Designing a nanobody against an antibiotic biosynthesis monooxygenase

The target is an antibiotic biosynthesis monooxygenase from Actinomycetes, and the sequence used here may represent one domain of it. The site combines a helical stretch bearing both nonpolar and charged side chains, the loop that follows it, and parts of nearby strands.

Target sequence: MSGEVRVLVHHHAEEPEEIRRAYHEVSSALAGVPGMLGNELLESVAGRPGFVVLSRWRDLRSFLAWEQGAEHRRSTAPLRPYQDRDLPVPYAIYQVSAAY

Starting nanobody sequence: QVQLVESGGGSVQAGGSLRLSCAASGYIDSAYSMGWFRQAPGKEREGVAALGLLDGRTYYADSVKGRFTVSLDNAKNTVYLQMNSLKPEDTALYYCAARFLIYADPLDPDDYNYWGQGTQVTVSA

Modelled complex:
């Protein structure tokens, strides 16, 4: 798990079901992306309201290769309107430093 | 907050060169990309060049490929646009912009969050 990457993107909508539908549409289109280990839709239970889409990657290179590729913009389009524009930075990218 | 201040615009003859600078301040280190955009009178704002801050990858509009180069000086938080072989059709107000959204087109102005006030470039025939 060392060297794996976690990409977190904050989302918000007046109607939360729009995000759930968009997430399922996006994630079904992401099957087979090289280096993607999985992804999750996280709904806030405390703190800032809204959702986080968490994707897990084998390494930063695999994430960047997908993000720079021609298809990623189309594949993620259903979720893009819901990125939380009220945050100054709606994303965070972490490398796993330790795990148990 | 993020503030962007452009400089380096001016008047030049066709075939000439200019270098634009964009001094960034605030938490700009968290931006996903920075880009240069331009707007000529009566036209829509269009992407010219962009730089991804995570991987250093550069992007160019077809109309400027081979003539313009975008670069970053990390120590000064300054993005540059070197414009060579300038043409009258390059005449425009040039803007620096920063994007904090992810999974977006690096040259689409609608995906950029913060904008400078612009610097004028005028290229005479």
């Amino acid at each position: 798990m060392s060297g794996e990457v976690r990409v977190l993107v904050h989302h918000h909508a007046e109607e939360p079901e729009e995000i759930r539908r968009a997430y399922h549409e996006v994630s079904s289109a992401l099957a087979g992306v090289p280096g993607m280990l999985g992804n999750e839709l996280l709904e806030s239970v405390a703190g800032r309201p809204g959702f986080v889409v968490l994707s897990r990657w084998r390494d930063l290179r695999s994430f960047l290769a997908w993000e720079q590729g021609a298809e990623h913009r189309r594949s993620t389009a259903p979720l893009r309107p819901y990125q939380d524009r009220d945050l100054p930075v709606p994303y965070a990218i972490y490398q796993v430093s330790a795990a148990y | 907050q993020v503030q962007l201040v452009e400089s380096g615009g001016g008047s030049v003859q066709a075939g000439g060169s200019l270098r634009l600078s964009c001094a960034a301040s605030g938490y700009i280190d968290s931006a996903y990309s920075m880009g240069w955009f331009r707007q000529a009178p009566g036209k829509e704002r269009e992407g010219v060049a962009a730089l991804g801050l995570l991987d250093g990858r550069t992007y160019y509009a077809d109309s400027v490929k081979g003539r313009f180069t975008v670069s970053l000086d990390n120590a000064k938080n300054t993005v540059y646009l070197q414009m060579n072989s300038l043409k009258p059709e390059d005449t425009a107000l040039y803007y620096c912009a920063a994007r904090f959204l992810i999974y977006a087109d690096p040259l689409d102005p609608d995906d950029y969050n913060y904008w400078g006030q612009g610097t004028q470039v005028t290229v005479s025939a």

Residues are numbered sequentially along each chain, not by an antibody scheme, and the nanobody's binding loops are called CDR1, CDR2 and CDR3. All structures, and all verdicts on whether binding rises, falls or holds, are computed rather than measured. Each mutant is made from and compared with the reference, the best design so far, which at first is the starting nanobody.

The first mutant carries G52W in CDR2, and the predicted effect is strongly positive. Glycine makes no steady contact, whereas tryptophan donates a hydrogen bond to target E67 and rests against target Q68. Elsewhere, binder R99 gains a salt bridge to E67, and binder Y103 gains hydrogen bonds to target S55 and, through the backbone, to E67. Binder L54 loses its contact with target L64. The large ring probably fills empty space and helps organize polar groups around E67. This mutant becomes the reference.

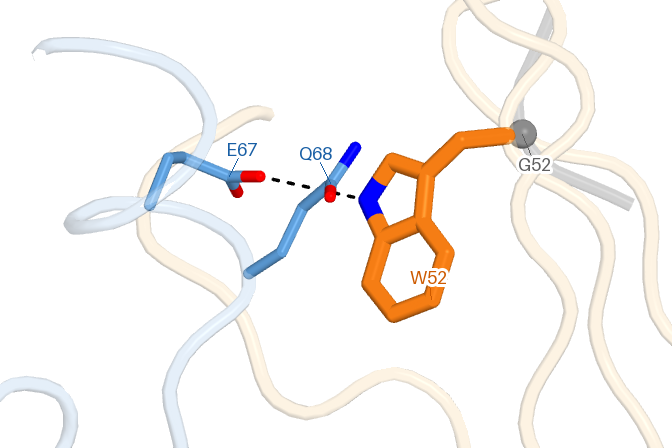
G52W beside target E67 and Q68, with the old residue in gray, the new side chain in orange and target residues in blue. Each close-up shows one of several predicted models, with close polar atoms joined by dashes; some don't hold up in repeat predictions, and the text doesn't count them.

F100Q, in CDR3, is computed to be unfavorable. Phenylalanine lies against target V89, while glutamine only grazes target P88, P90 and Y91. Binder Y27 also loses its contact with P88, and binder D110 its backbone hydrogen bond to target R85. A polar amide seems a poor partner for this nonpolar stretch of loop, and F100 stays.

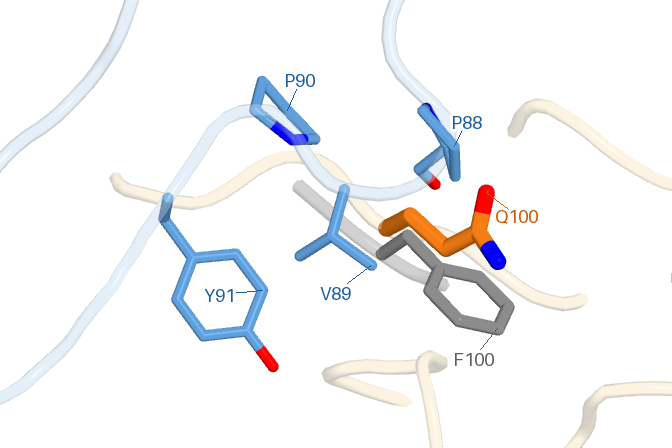
F100Q with target P88, V89, P90 and Y91.

W52H is expected to reduce affinity greatly. Histidine hardly reaches target E67, so the hydrogen bond and the packing on target Q68 disappear, along with the bonds that binder R99 and Y103 gained when tryptophan arrived. Histidine is also aromatic and can donate a hydrogen bond, which suggests that tryptophan's size and reach are what matter.

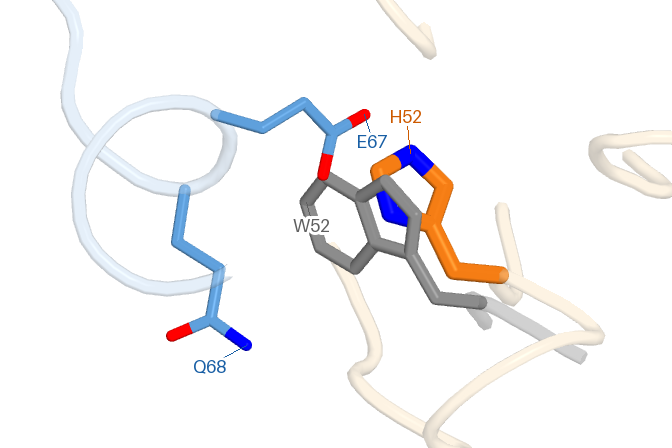
W52H with target E67 and Q68.

The CDR2 mutation R57K leaves predicted binding essentially unchanged. In the reference, arginine both packs against target Q68 and hydrogen bonds to it, whereas lysine keeps only the packing. That hydrogen bond appears to add little, as is common where water can take a partner's place. The reference keeps R57.

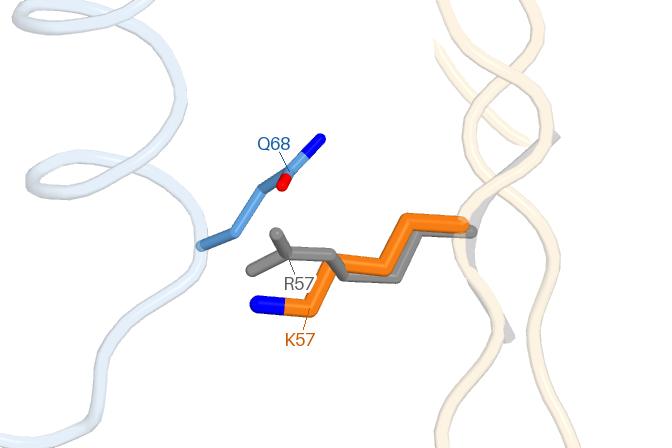
R57K next to target Q68.

For D55A, in the same loop, the predicted effect is negative. Alanine still touches target L64 but cannot make aspartate's hydrogen bond to target Q68. Binder R99 loses its salt bridge to target E67, and binder Y103 its hydrogen bonds to target S55 and E67. New packing of binder W52 on E67 and binder L54 on L64 apparently cannot offset these polar losses.

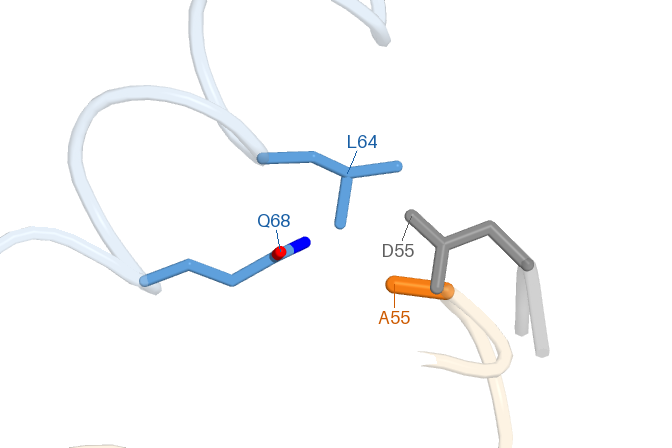
D55A with target L64 and Q68.

Y103L, in CDR3, is computed to be neutral. Tyrosine contacts target V9, F63, W66, E67 and T76 and hydrogen bonds to target S55. Of these, leucine keeps only the packing on W66 and E67, but the backbone hydrogen bonds to target E67 and R80 survive. Much of the ring's contact therefore seems dispensable. With no predicted gain, the mutation is not adopted.

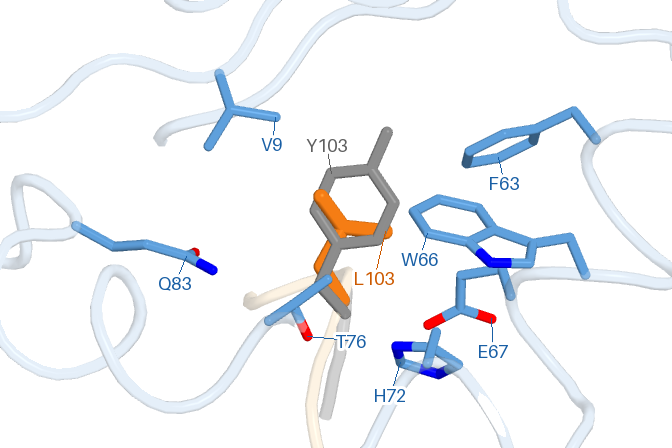
Y103L among target V9, F63, W66, E67, H72, T76 and Q83.

The mutant with F100L is expected to have reduced affinity. Leucine still meets target V89, and contacts appear between binder L54 and target L64 and between binder L101 and target P90. However, binder Y27 leaves target P88, and binder Y103 loses its bond to target S55. Nonpolar character alone seems insufficient at position 100, where the flat ring may also support neighboring contacts.

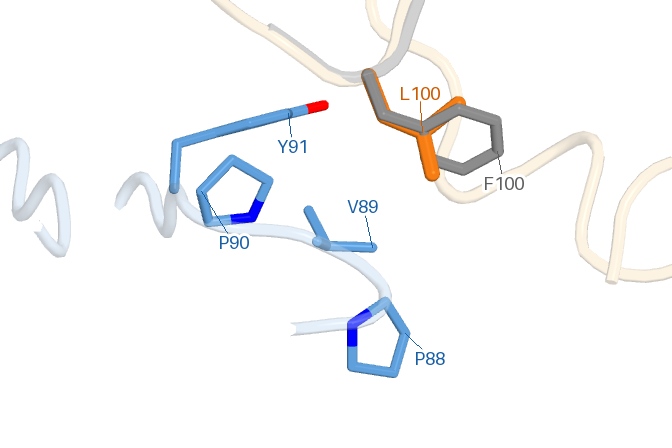
F100L with target P88, V89, P90 and Y91.

D111G, late in CDR3, has a negative predicted effect. Aspartate only brushes target R80 and R85, glycine makes no lasting contact, and the bond from binder Y103 to target S55 is lost. These contacts explain the result only weakly. A negative charge near two arginines may help at a distance, or glycine may make the loop too flexible.

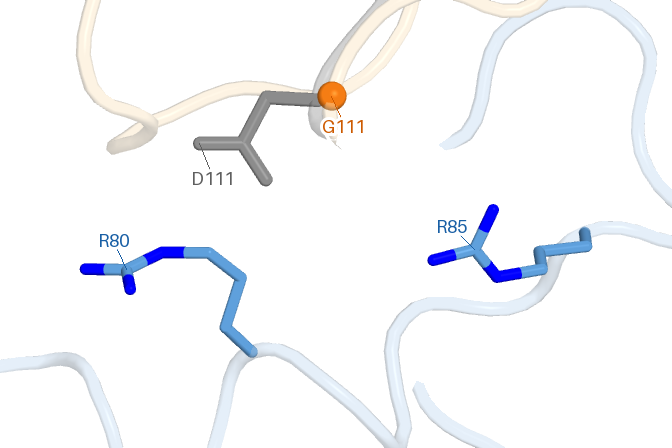
D111G near target R80 and R85.

F100I is computed to be unfavorable. Isoleucine sits against target P90 instead of V89, and although binder L54 regains target L64, binder Y27 again loses target P88. All three replacements of F100 share that loss, which supports the idea that phenylalanine helps hold CDR1 against the target loop. The reference still carries G52W alone.

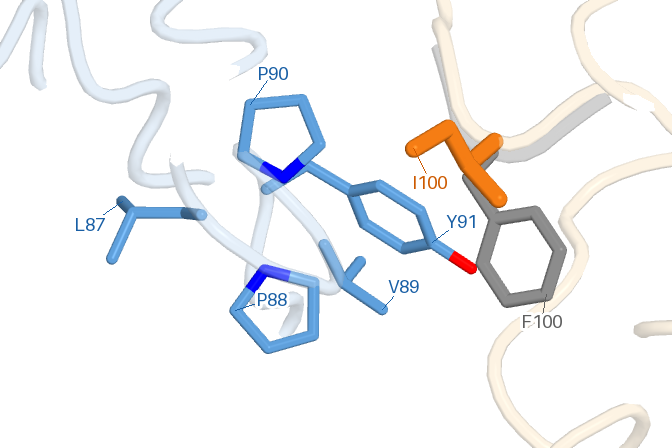
F100I alongside target L87, P88, V89, P90 and Y91.

Y103V is expected to enhance affinity. Valine gives up tyrosine's bond to target S55 and its packing on target V9, F63 and E67, but stays against target W66 and T76 and preserves the backbone hydrogen bonds to target E67 and R80. Binder L54 also regains target L64. The contacts alone do not explain the gain. Since leucine brings none, valine's compact shape, branched close to the backbone, may fit with less strain or steady the loop. The reference becomes G52W+Y103V.

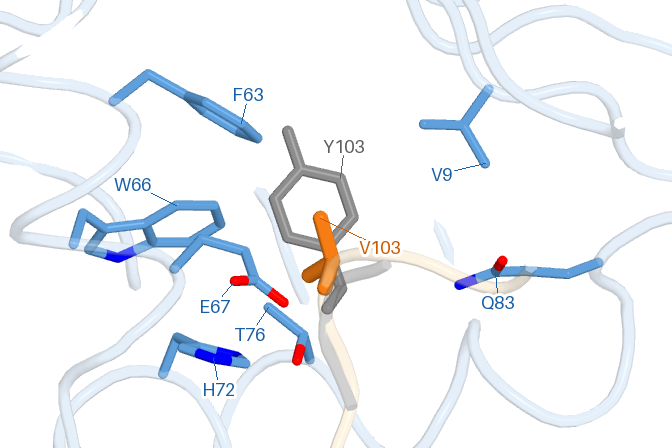
Y103V among target V9, F63, W66, E67, H72, T76 and Q83.

With D55V, the predicted effect is strongly negative. Aspartate hydrogen bonds to target Q68, but the valine mutant cannot be placed reliably on the target, so its contacts are unknown. Alanine removes the same bond at a smaller predicted cost, suggesting that valine's branched bulk adds a problem of fit or of CDR2 shape.

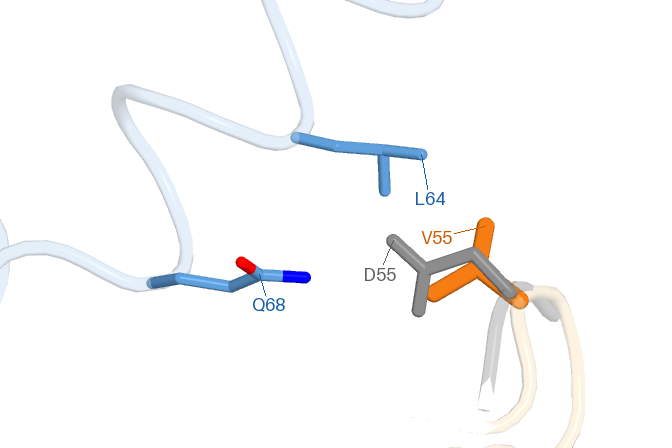
D55V with target L64 and Q68.

V103S is computed to be unfavorable. Serine keeps the backbone hydrogen bonds to target E67 and R80 and adds one to target T76, which it still touches, but it loses contact with target W66. Binder Y27 and S30 gain packing on target V89. Tyrosine, leucine and valine all cover W66, so nonpolar contact with that ring is probably worth more than the added hydrogen bond. V103 is retained.

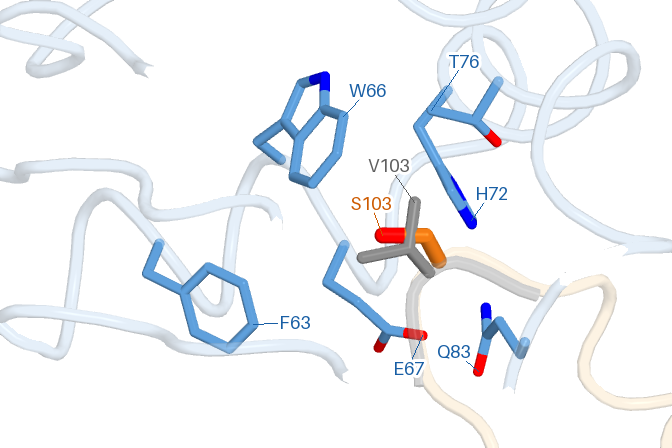
V103S among target F63, W66, E67, H72, T76 and Q83.

The CDR3 mutation P106S is expected to reduce affinity. Proline leans on target R73, whereas serine has no stable partner. Binder A104 gains a backbone hydrogen bond to target H72, and binder D105 a salt bridge to R73, yet these do not compensate. Proline restricts backbone motion, so the mutant may lose loop rigidity as well as packing.

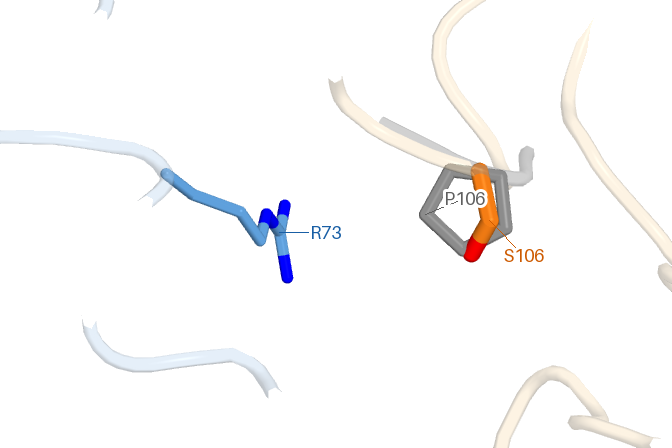
P106S next to target R73.

For Y32W, in CDR1, the predicted effect is positive. Like tyrosine, tryptophan hydrogen bonds to target E67 and lies against E67 and target Y91, but it also reaches target F63, L64 and I93. Binder A104 gains contact with target R80 as well. The larger ring likely helps by covering a nonpolar patch between helix and strand without sacrificing the polar bond. The mutation joins the reference.

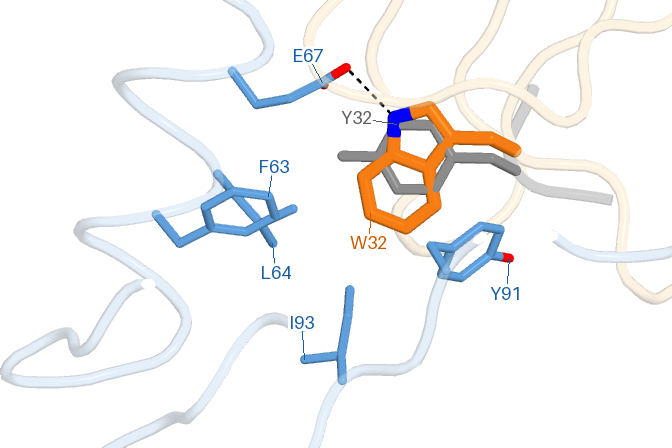
Y32W with target F63, L64, E67, Y91 and I93.

W52R is computed to be highly unfavorable. Arginine might seem a natural partner for target E67, but it forms no salt bridge there and only skims target L64 and Q68. Tryptophan's hydrogen bond and packing are gone, as is the bond from binder D55 to Q68. Taken with glycine and histidine, this suggests that the position needs a broad, rigid ring with a well-placed donor.

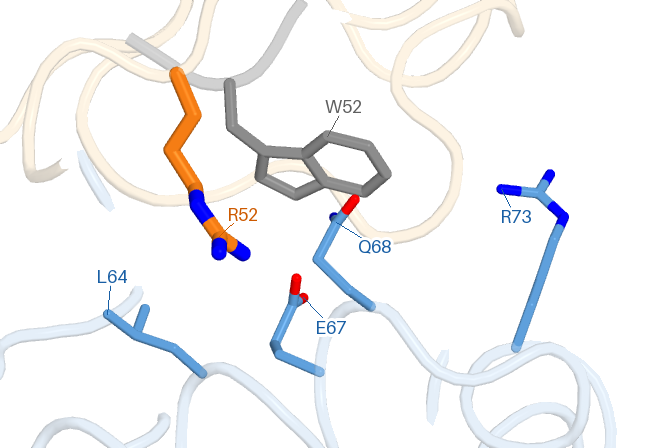
W52R with target L64, E67, Q68 and R73.

D55Y is expected to reduce affinity sharply. It removes the carboxylate that bonds to target Q68, and no trustworthy arrangement of the complex emerges from which to read new contacts. As with valine, a bulkier, uncharged side chain appears poorly tolerated here, and D55 stays.

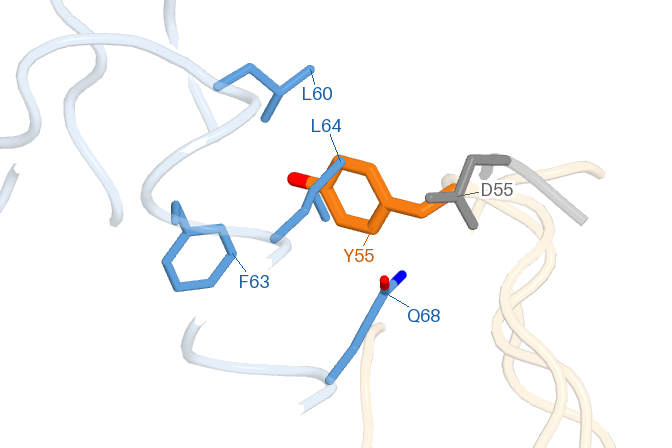
D55Y laid onto the pose of the earlier design, with target L60, F63, L64 and Q68.

The best design overall is Y32W+G52W+Y103V. It is computed to be far more favorable than the starting nanobody, and its interface is predicted with confidence.

Final nanobody sequence: QVQLVESGGGSVQAGGSLRLSCAASGYIDSAWSMGWFRQAPGKEREGVAALWLLDGRTYYADSVKGRFTVSLDNAKNTVYLQMNSLKPEDTALYYCAARFLIVADPLDPDDYNYWGQGTQVTVSA

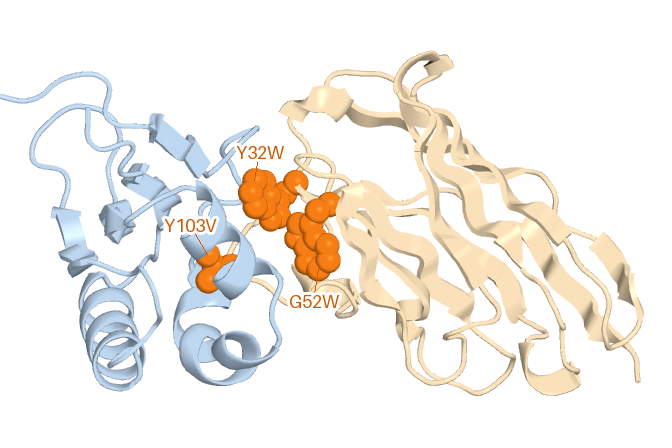
The final complex, with the target in pale blue, the binder in pale orange and the side chains introduced by Y32W+G52W+Y103V as orange spheres.

The predictions favor a binder that surrounds target E67 with polar partners while covering the nonpolar surface nearby. Tryptophans at binder positions 32 and 52 supply both hydrogen bonds and broad packing, and binder R99 adds a salt bridge. At binder position 103, the preference is for a compact nonpolar side chain, valine among those tried, that touches target W66 and leaves the backbone bonded to target E67 and R80. Around this core, the predictions favor keeping binder D55 for its bond to target Q68, F100 against target V89, P106 against target R73, and D111 near target R80 and R85. Binder position 57 accepts either arginine or lysine.

The changes predicted to cost most are a smaller or flexible side chain at binder position 52 and a bulky uncharged one at 55. The predictions also argue against alanine at 55, removing the ring at 100, serine at 103 or 106, and glycine at 111. On this target, they reward a side chain whose shape suits its position more consistently than one that simply adds contacts.